Target, a Streptomyces protein containing a barstar (barnase inhibitor) domain: MTDIVIDLDGVTDKAGLMDRFAEGLRLPDWFGRNWDALTDVLRDQEERRIVVRDWRPYAKARPDEWEIALEIFEEARVPVLLAL

Starting antibody Fv: VH: EVQLVQSGAEVKKPGSSVKVSCKASGGTFSKSTISWVRQAPGQGLEWMGVILILWDLKNYAQKFQGRVTITADESTSTAYMELSSLRSEDTAVYYCARELGVFFSGSSPIYWGQGTLVTVSS VL: NFMLTQPHSVSESPGKTVTISCTRSSGSIEDDFVQWYQQRPGSAPTTVIYDDDKRASGVPDRFSGSIDSSSNSASLTISGLKTEDEADYYCQSVDVFNLAFVFGGGTKLTVL

Computed backbone of the complex, before any changes:
Amino acid sequence: MTDIVIDLDGVTDKAGLMDRFAEGLRLPDWFGRNWDALTDVLRDQEERRIVVRDWRPYAKARPDEWEIALEIFEEARVPVLLAL
Amino acid sequence: EVQLVQSGAEVKKPGSSVKVSCKASGGTFSKSTISWVRQAPGQGLEWMGVILILWDLKNYAQKFQGRVTITADESTSTAYMELSSLRSEDTAVYYCARELGVFFSGSSPIYWGQGTLVTVSS
Amino acid sequence: NFMLTQPHSVSESPGKTVTISCTRSSGSIEDDFVQWYQQRPGSAPTTVIYDDDKRASGVPDRFSGSIDSSSNSASLTISGLKTEDEADYYCQSVDVFNLAFVFGGGTKLTVL
Repeated sequence: MTDIVIDLDGVTDKAGLMDRFAEGLRLPDWFGRNWDALTDVLRDQEERRIVVRDWRPYAKARPDEWEIALEIFEEARVPVLLAL
Repeated sequence: EVQLVQSGAEVKKPGSSVKVSCKASGGTFSKSTISWVRQAPGQGLEWMGVILILWDLKNYAQKFQGRVTITADESTSTAYMELSSLRSEDTAVYYCARELGVFFSGSSPIYWGQGTLVTVSS
Repeated sequence: NFMLTQPHSVSESPGKTVTISCTRSSGSIEDDFVQWYQQRPGSAPTTVIYDDDKRASGVPDRFSGSIDSSSNSASLTISGLKTEDEADYYCQSVDVFNLAFVFGGGTKLTVL
């Protein structure tokens, strides 16, 4: 099982969040950069563990979107953990 | 509201096994993490392992690796800890500790079971 | 993969303030949330502080938690000490990458 770290340091909007996931998961250029696309990507993950860190600035800036993200993380095929 | 009720005290012989249960109520059982922690007489808290129930993801402290098994039964909302090859130094109170949420973060308060005394004597 | 160090014991008079420290050996104390537990003799631990500085339900406001990055430590502060506060206190952090709890060794608080 391989750890993938998604660092949200300095990220306070959806575009930034999608960029960090695209970078960390090495997603192709055609990744849709929206919640539905992220859901599909996380449902297709295998044999890894995802750790999302430095998420508090995003949660404060975009509380409703953070709740959407958490629901998506709970639907992931692989473990998604939250770290500071 | 959130309650963790553990099985009763046990007296065991060296070399045997014990299985302690922890029935959870309140919240969604599958959306929680459950750790097992023990405390020998006069000693501090010692973490044994965890299960993240949603993903059936388990990890054990190195000291207990190979002797401890942690499981969860969603149909009864009950977690279990089984410790094998018991020795006298395994005499302790065993606690389950639950965080509501799937992420194992420490951002939510831990709820503790009442403890189960396991005595290992020859 | 880190340790948390607490003083073995602290004592103070009723009405005064005591601070119990919890020092992290490696990595930053800011990297993982800190919780504090109170354990009275013969009883299970109960959560006093979670998420570094949030009081659990029913905990008096004279209990507070804090983080000090410069000393790489967390602190539990109890003001207006009462004899009922006499207990063992444990700090705990989560090592998320290793999926483990890390407990401090515990501090016996005596109220004289």

Antibody residues carry H: or L: for the heavy or light chain and are numbered sequentially along each; target residues have no prefix. All structures and binding outcomes here were computed, and none came from an assay.

In the starting model, CDR-H3 covered a patch formed by helix residues Leu70, Phe73 and Glu74 and strand residue Leu82, while CDR-H2 lay along the loop from Ala76 to Pro79. CDR-L3 met the strands around Val5, Arg49, Val51 and Leu81, and the other light-chain loops reached Arg53, Trp55, Arg56 and Leu84.

## Round 1: H:Leu57

Scored H:Leu57Ile. Verdict: a predicted loss, so the parent stayed. Both side chains rested against Pro79, but nearby H:Trp55 lost touch with Val80, while L:Asp31 gained a backbone hydrogen bond to Leu84. Branching closer to the backbone may have disturbed the fit of CDR-H2.

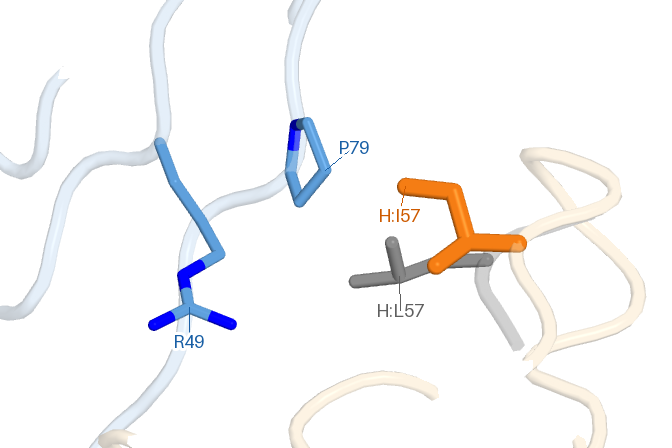
H:Leu57Ile, with the old side chain in gray, the new one in orange, and target residues Arg49 and Pro79 in blue. In every panel, a dashed line is a polar contact in that particular model; the text goes by what most predictions agree on, which may be fewer bonds.

## Round 2: H:Asp56 and L:Asp52

The variant H:Asp56Asn + L:Asp52Tyr gained predicted affinity and became the parent. Neither aspartate had a steady target contact, and nor did the new asparagine. The tyrosine, in CDR-L2, reached Leu84. That added hydrophobic contact is a plausible cause, though the mutations came together and each also removed a negative charge.

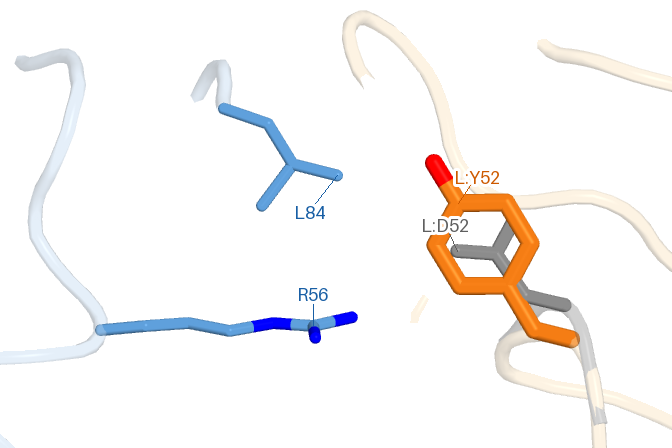
L:Asp52Tyr beside target residues Arg56 and Leu84.

## Round 3: H:Val102

With H:Val102Phe in place, predicted binding was about level with the parent, which was kept. Valine had touched only Glu74, whereas the ring also reached Leu70, Phe73 and Leu82. However, neighboring H:Phe103 gave up Leu70, Phe73 and Glu74, so one ring apparently just replaced the other. Elsewhere, L:Asp31 formed a salt bridge with Arg53.

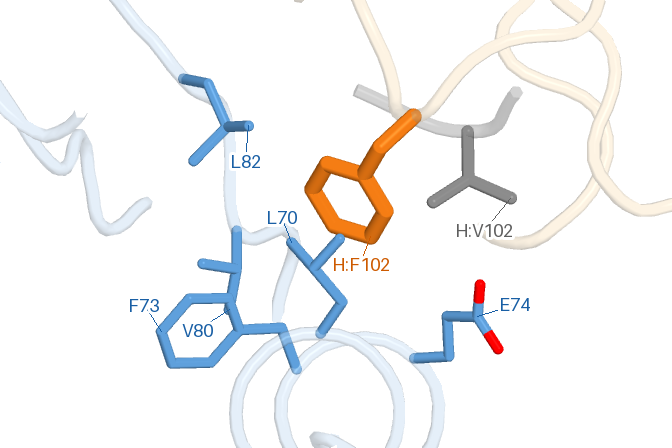
H:Val102Phe near Leu70, Phe73, Glu74 and Leu82, with the old binder laid onto the new pose.

## Round 4: L:Asp51

Scored L:Asp51Gly. Verdict: a predicted gain, carried forward. The aspartate in CDR-L2 had formed a salt bridge with Arg56, and glycine made no steady contact, so the contacts do not explain the improvement. Possibly the bridge did not repay the cost of stripping water from the charges, or glycine let the loop relax.

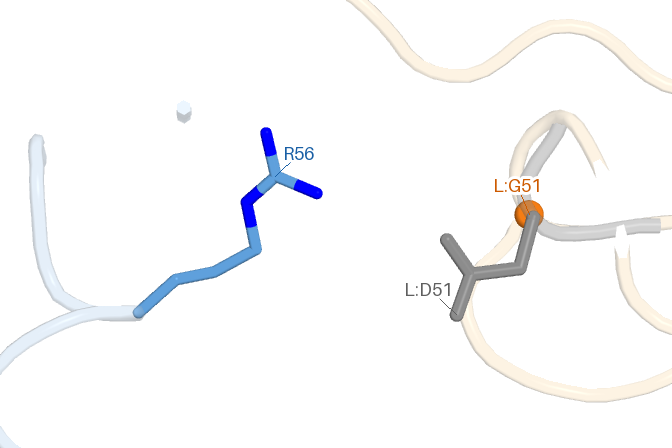
L:Asp51Gly opposite target residue Arg56.

## Round 5: L:Phe33

L:Phe33Val lowered predicted affinity and was dropped. The CDR-L1 ring had spanned Trp55, Arg56 and Leu84, but valine reached only Leu84. An aromatic face can lie against both tryptophan and the flat end of arginine, and losing that surface probably accounted for the cost.

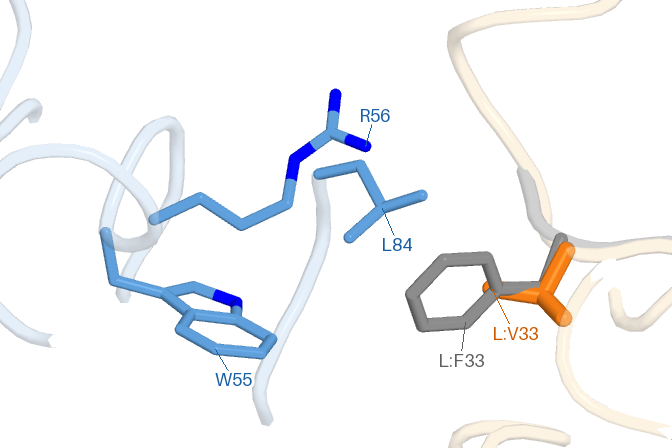
L:Phe33Val with Trp55, Arg56 and Leu84 of the target.

## Round 6: H:Val102 and L:Phe33

With H:Val102Phe + L:Phe33Val, the Fv was predicted to engage the target about as well as the parent, and neither mutation was kept. L:Val33 again touched only Leu84. H:Phe102 took over Leu70, Phe73 and Glu74 from H:Phe103 and also met Val80 and Leu82. Since L:Phe33Val alone had hurt, the new heavy-chain ring seemed to compensate in this setting.

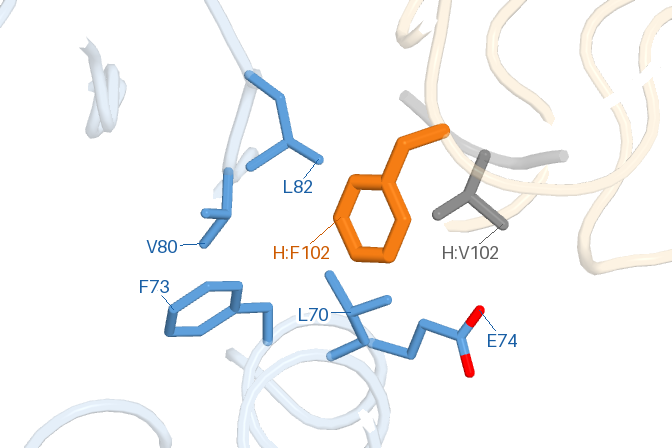
H:Val102Phe among Leu70, Phe73, Glu74, Val80 and Leu82.

## Round 7: H:Phe103 and L:Tyr52

Scored H:Phe103Ile + L:Tyr52Asp. Verdict: a large predicted loss, and both were discarded. Isoleucine held on to Leu82 but fell short of Leu70, Phe73 and Glu74, while the return to aspartate removed the tyrosine's contact with Leu84. Leaving the helix patch without an aromatic ring was a likely cause, although the pairing prevented a clean division of blame.

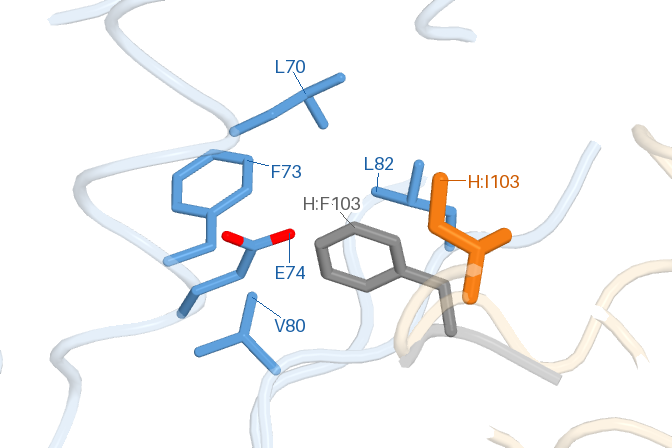
H:Phe103Ile facing Leu70, Phe73, Glu74 and Leu82.

## Round 8: H:Leu54 and L:Glu30

The variant H:Leu54Tyr + L:Glu30Ser lost predicted affinity and was set aside. Tyrosine kept leucine's contact with Glu74 and added a hydrogen bond to its backbone, but H:Lys31 in CDR-H1 stopped resting against that glutamate. Light-chain position 30 only grazed Leu84 either way. The bulkier ring may have crowded out the lysine, though an effect of the serine could not be excluded.

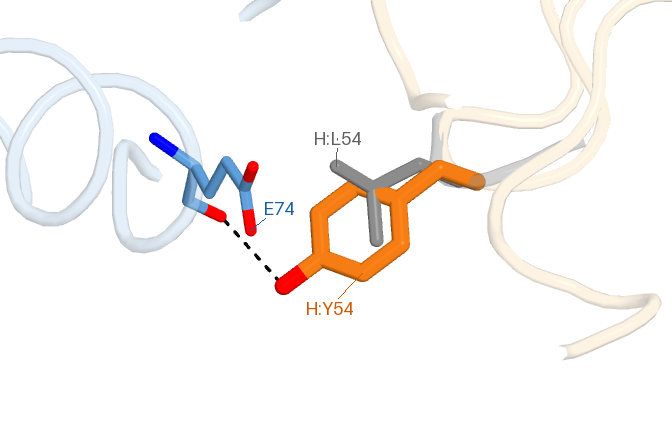
H:Leu54Tyr next to target residue Glu74.

## Round 9: H:Leu54 and L:Tyr52

With H:Leu54Lys + L:Tyr52Asp in place, modelled binding roughly matched the parent, which stood. Lysine exchanged leucine's contact with Glu74 for a salt bridge to Glu75, and L:Phe97 picked up Ala83. Against that, light-chain position 52 lost Leu84, H:Lys31 lost its packing against Glu74, and L:Phe33 lost Arg56. Either gains and losses cancelled, or neither mutation mattered much.

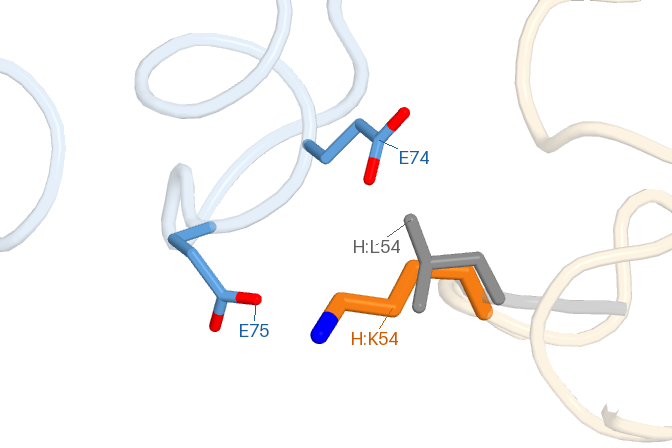
H:Leu54Lys with target residues Glu74 and Glu75.

## Round 10: H:Val102 and L:Phe97

Scored H:Val102Tyr + L:Phe97Ile. Verdict: predicted neutral, with no change of parent. The tyrosine covered Leu70, Phe73, Glu74, Val80 and Leu82 and hydrogen-bonded to the Val80 backbone, but H:Phe103 lost Leu70, Phe73 and Leu82. In CDR-L3, isoleucine preserved the backbone hydrogen bond to Arg49 and the contact with Val51 while giving up Val5. Once more, the adjacent CDR-H3 rings appeared to compete for one surface.

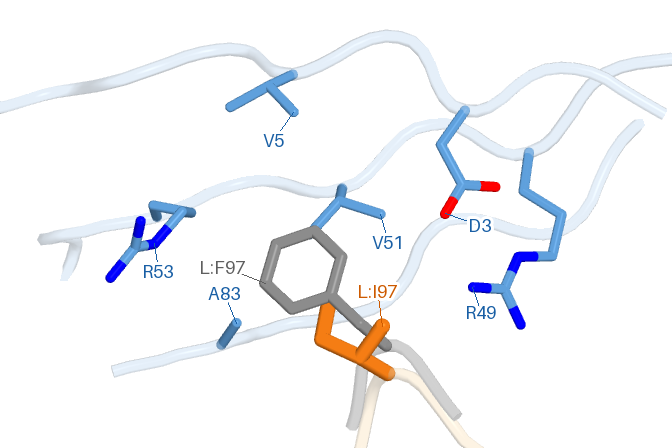
L:Phe97Ile and the surrounding target residues, including Val5, Arg49 and Val51.

## Round 11: L:Val96 and L:Leu99

L:Val96Ile + L:Leu99Arg sharply reduced predicted affinity and was rejected. Isoleucine touched Leu81 and Ala83 just as valine had. Arginine kept leucine's contact with Leu81 and formed a salt bridge with Asp3, but it also pressed its positive charge against Arg49. That residue lost its backbone hydrogen bond with L:Phe97 and came into contact with H:Leu57. Repulsion and the broken bond probably outweighed the new bridge, though the arginine was not tested alone.

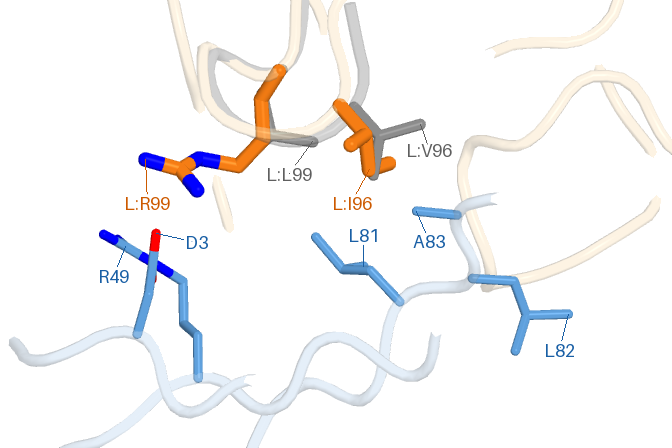
L:Val96Ile + L:Leu99Arg near Asp3, Arg49, Leu81 and Ala83.

## Round 12: H:Val102

With H:Val102Phe alone, now on the parent carrying L:Gly51, predicted binding was again about unchanged, and the mutation was not adopted. The ring extended valine's reach from Glu74 to Leu70, Phe73, Val80 and Leu82. As before, H:Phe103 was displaced from the helix, which likely offset the benefit.

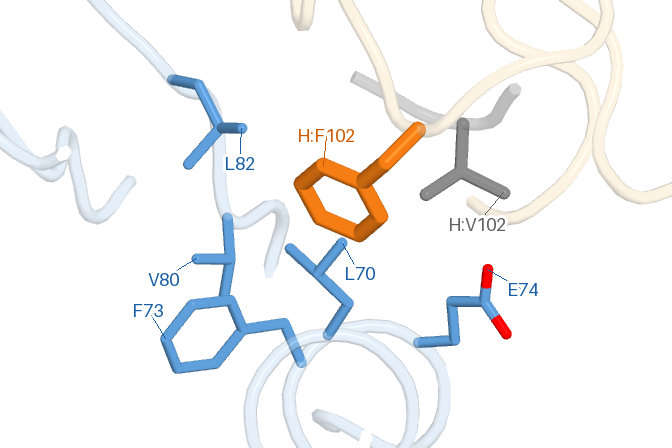
H:Val102Phe beside Leu70, Phe73, Glu74, Val80 and Leu82, with the old binder superimposed on the new pose.

## Round 13: H:Val102 and H:Phe103

Scored H:Val102Phe + H:Phe103Pro. Verdict: a predicted gain, and a new parent. H:Phe102 covered the same residues as in round 12, while proline, replacing the ring that had held the patch, only brushed Leu82. The proline was the sole difference from that neutral variant, so it helped in this context despite scarcely meeting the target. It may have stiffened CDR-H3 or removed a bulky side chain left with little to do.

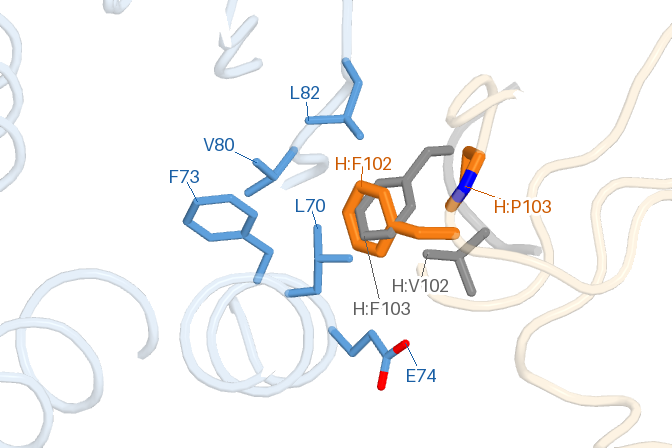
H:Val102Phe + H:Phe103Pro with Leu70, Phe73, Glu74, Val80 and Leu82.

## Round 14: H:Trp55 and L:Phe97

The variant H:Trp55Leu + L:Phe97His showed a large drop in predicted affinity and was discarded. In the parent, H:Trp55 hydrogen-bonded to the backbone of Ala76 and Val78 and lay against Val78, Pro79 and Val80. L:Phe97 contacted Val5 and Val51 and made a backbone hydrogen bond to Arg49. The variant could not be placed reliably, so its contacts were unknown. Leucine lacks the indole's hydrogen-bond donor and histidine is more polar than phenylalanine, so either could have contributed.

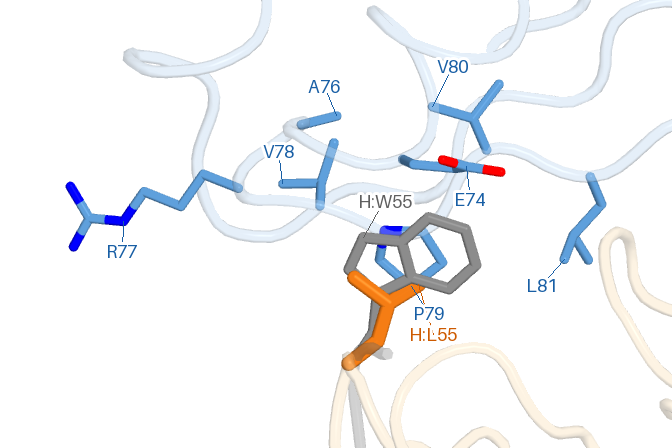
H:Trp55Leu near Ala76, Val78, Pro79 and Val80, with the variant laid onto the parent's pose.

## Round 15: H:Phe104

With H:Phe104Arg in place, the target was predicted to be held about as well as by the parent, which was retained. Phenylalanine had only skimmed Leu81 and Leu82, and arginine similarly skimmed the target's Trp55 and Leu82. This CDR-H3 position was probably too peripheral for even a new charge to matter.

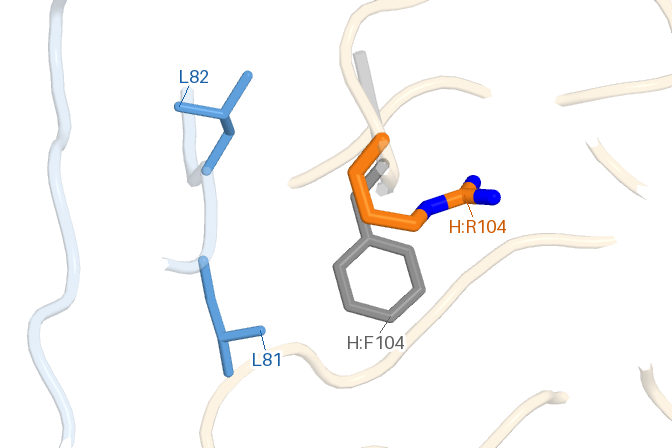
H:Phe104Arg alongside target residues Leu81 and Leu82.

## The best design and what the predictions favor

The best design came from round 13, with far better predicted binding than the start. It carried H:Asp56Asn + H:Val102Phe + H:Phe103Pro + L:Asp51Gly + L:Asp52Tyr, and its interface was modelled with confidence.

Final sequence: VH: EVQLVQSGAEVKKPGSSVKVSCKASGGTFSKSTISWVRQAPGQGLEWMGVILILWNLKNYAQKFQGRVTITADESTSTAYMELSSLRSEDTAVYYCARELGFPFSGSSPIYWGQGTLVTVSS VL: NFMLTQPHSVSESPGKTVTISCTRSSGSIEDDFVQWYQQRPGSAPTTVIYGYDKRASGVPDRFSGSIDSSSNSASLTISGLKTEDEADYYCQSVDVFNLAFVFGGGTKLTVL

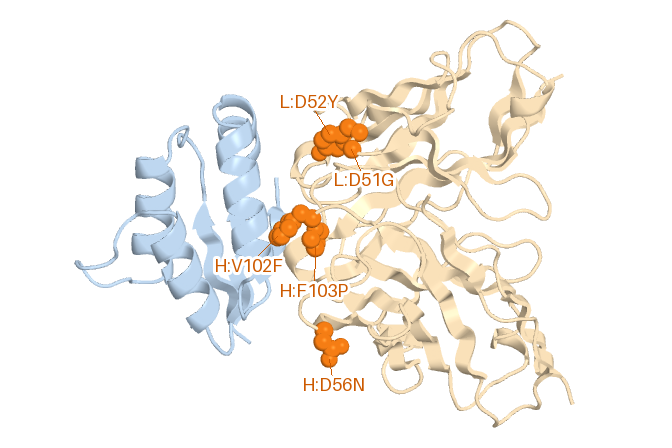
The whole final complex, with the target in pale blue, the binder in pale orange and the side chains that differ from the start as orange spheres.

The predictions favor one aromatic ring from CDR-H3 on the patch around Leu70, Phe73, Glu74 and Leu82. H:Phe102 followed by H:Pro103 served best, whereas simply adding a second ring brought no gain. In CDR-H2, they favor keeping H:Trp55 against the Ala76 to Pro79 loop and leucine at heavy-chain position 57, with room left for H:Lys31 to pair with Glu74.

On the light chain, they favor an aromatic L:Phe33 across Trp55, Arg56 and Leu84, glycine over aspartate at position 51, and perhaps L:Tyr52 against Leu84. The target's strands appear to suit hydrophobic L:Val96 and L:Phe97, with the backbone hydrogen bond to Arg49 intact.

The largest predicted losses all came from paired mutations, but they argue against leaving the helix patch without a ring, putting a positive charge beside Arg49, or replacing H:Trp55 and L:Phe97 together. An extra salt bridge or hydrogen bond was no guarantee of better predicted binding when existing contacts were lost along the way.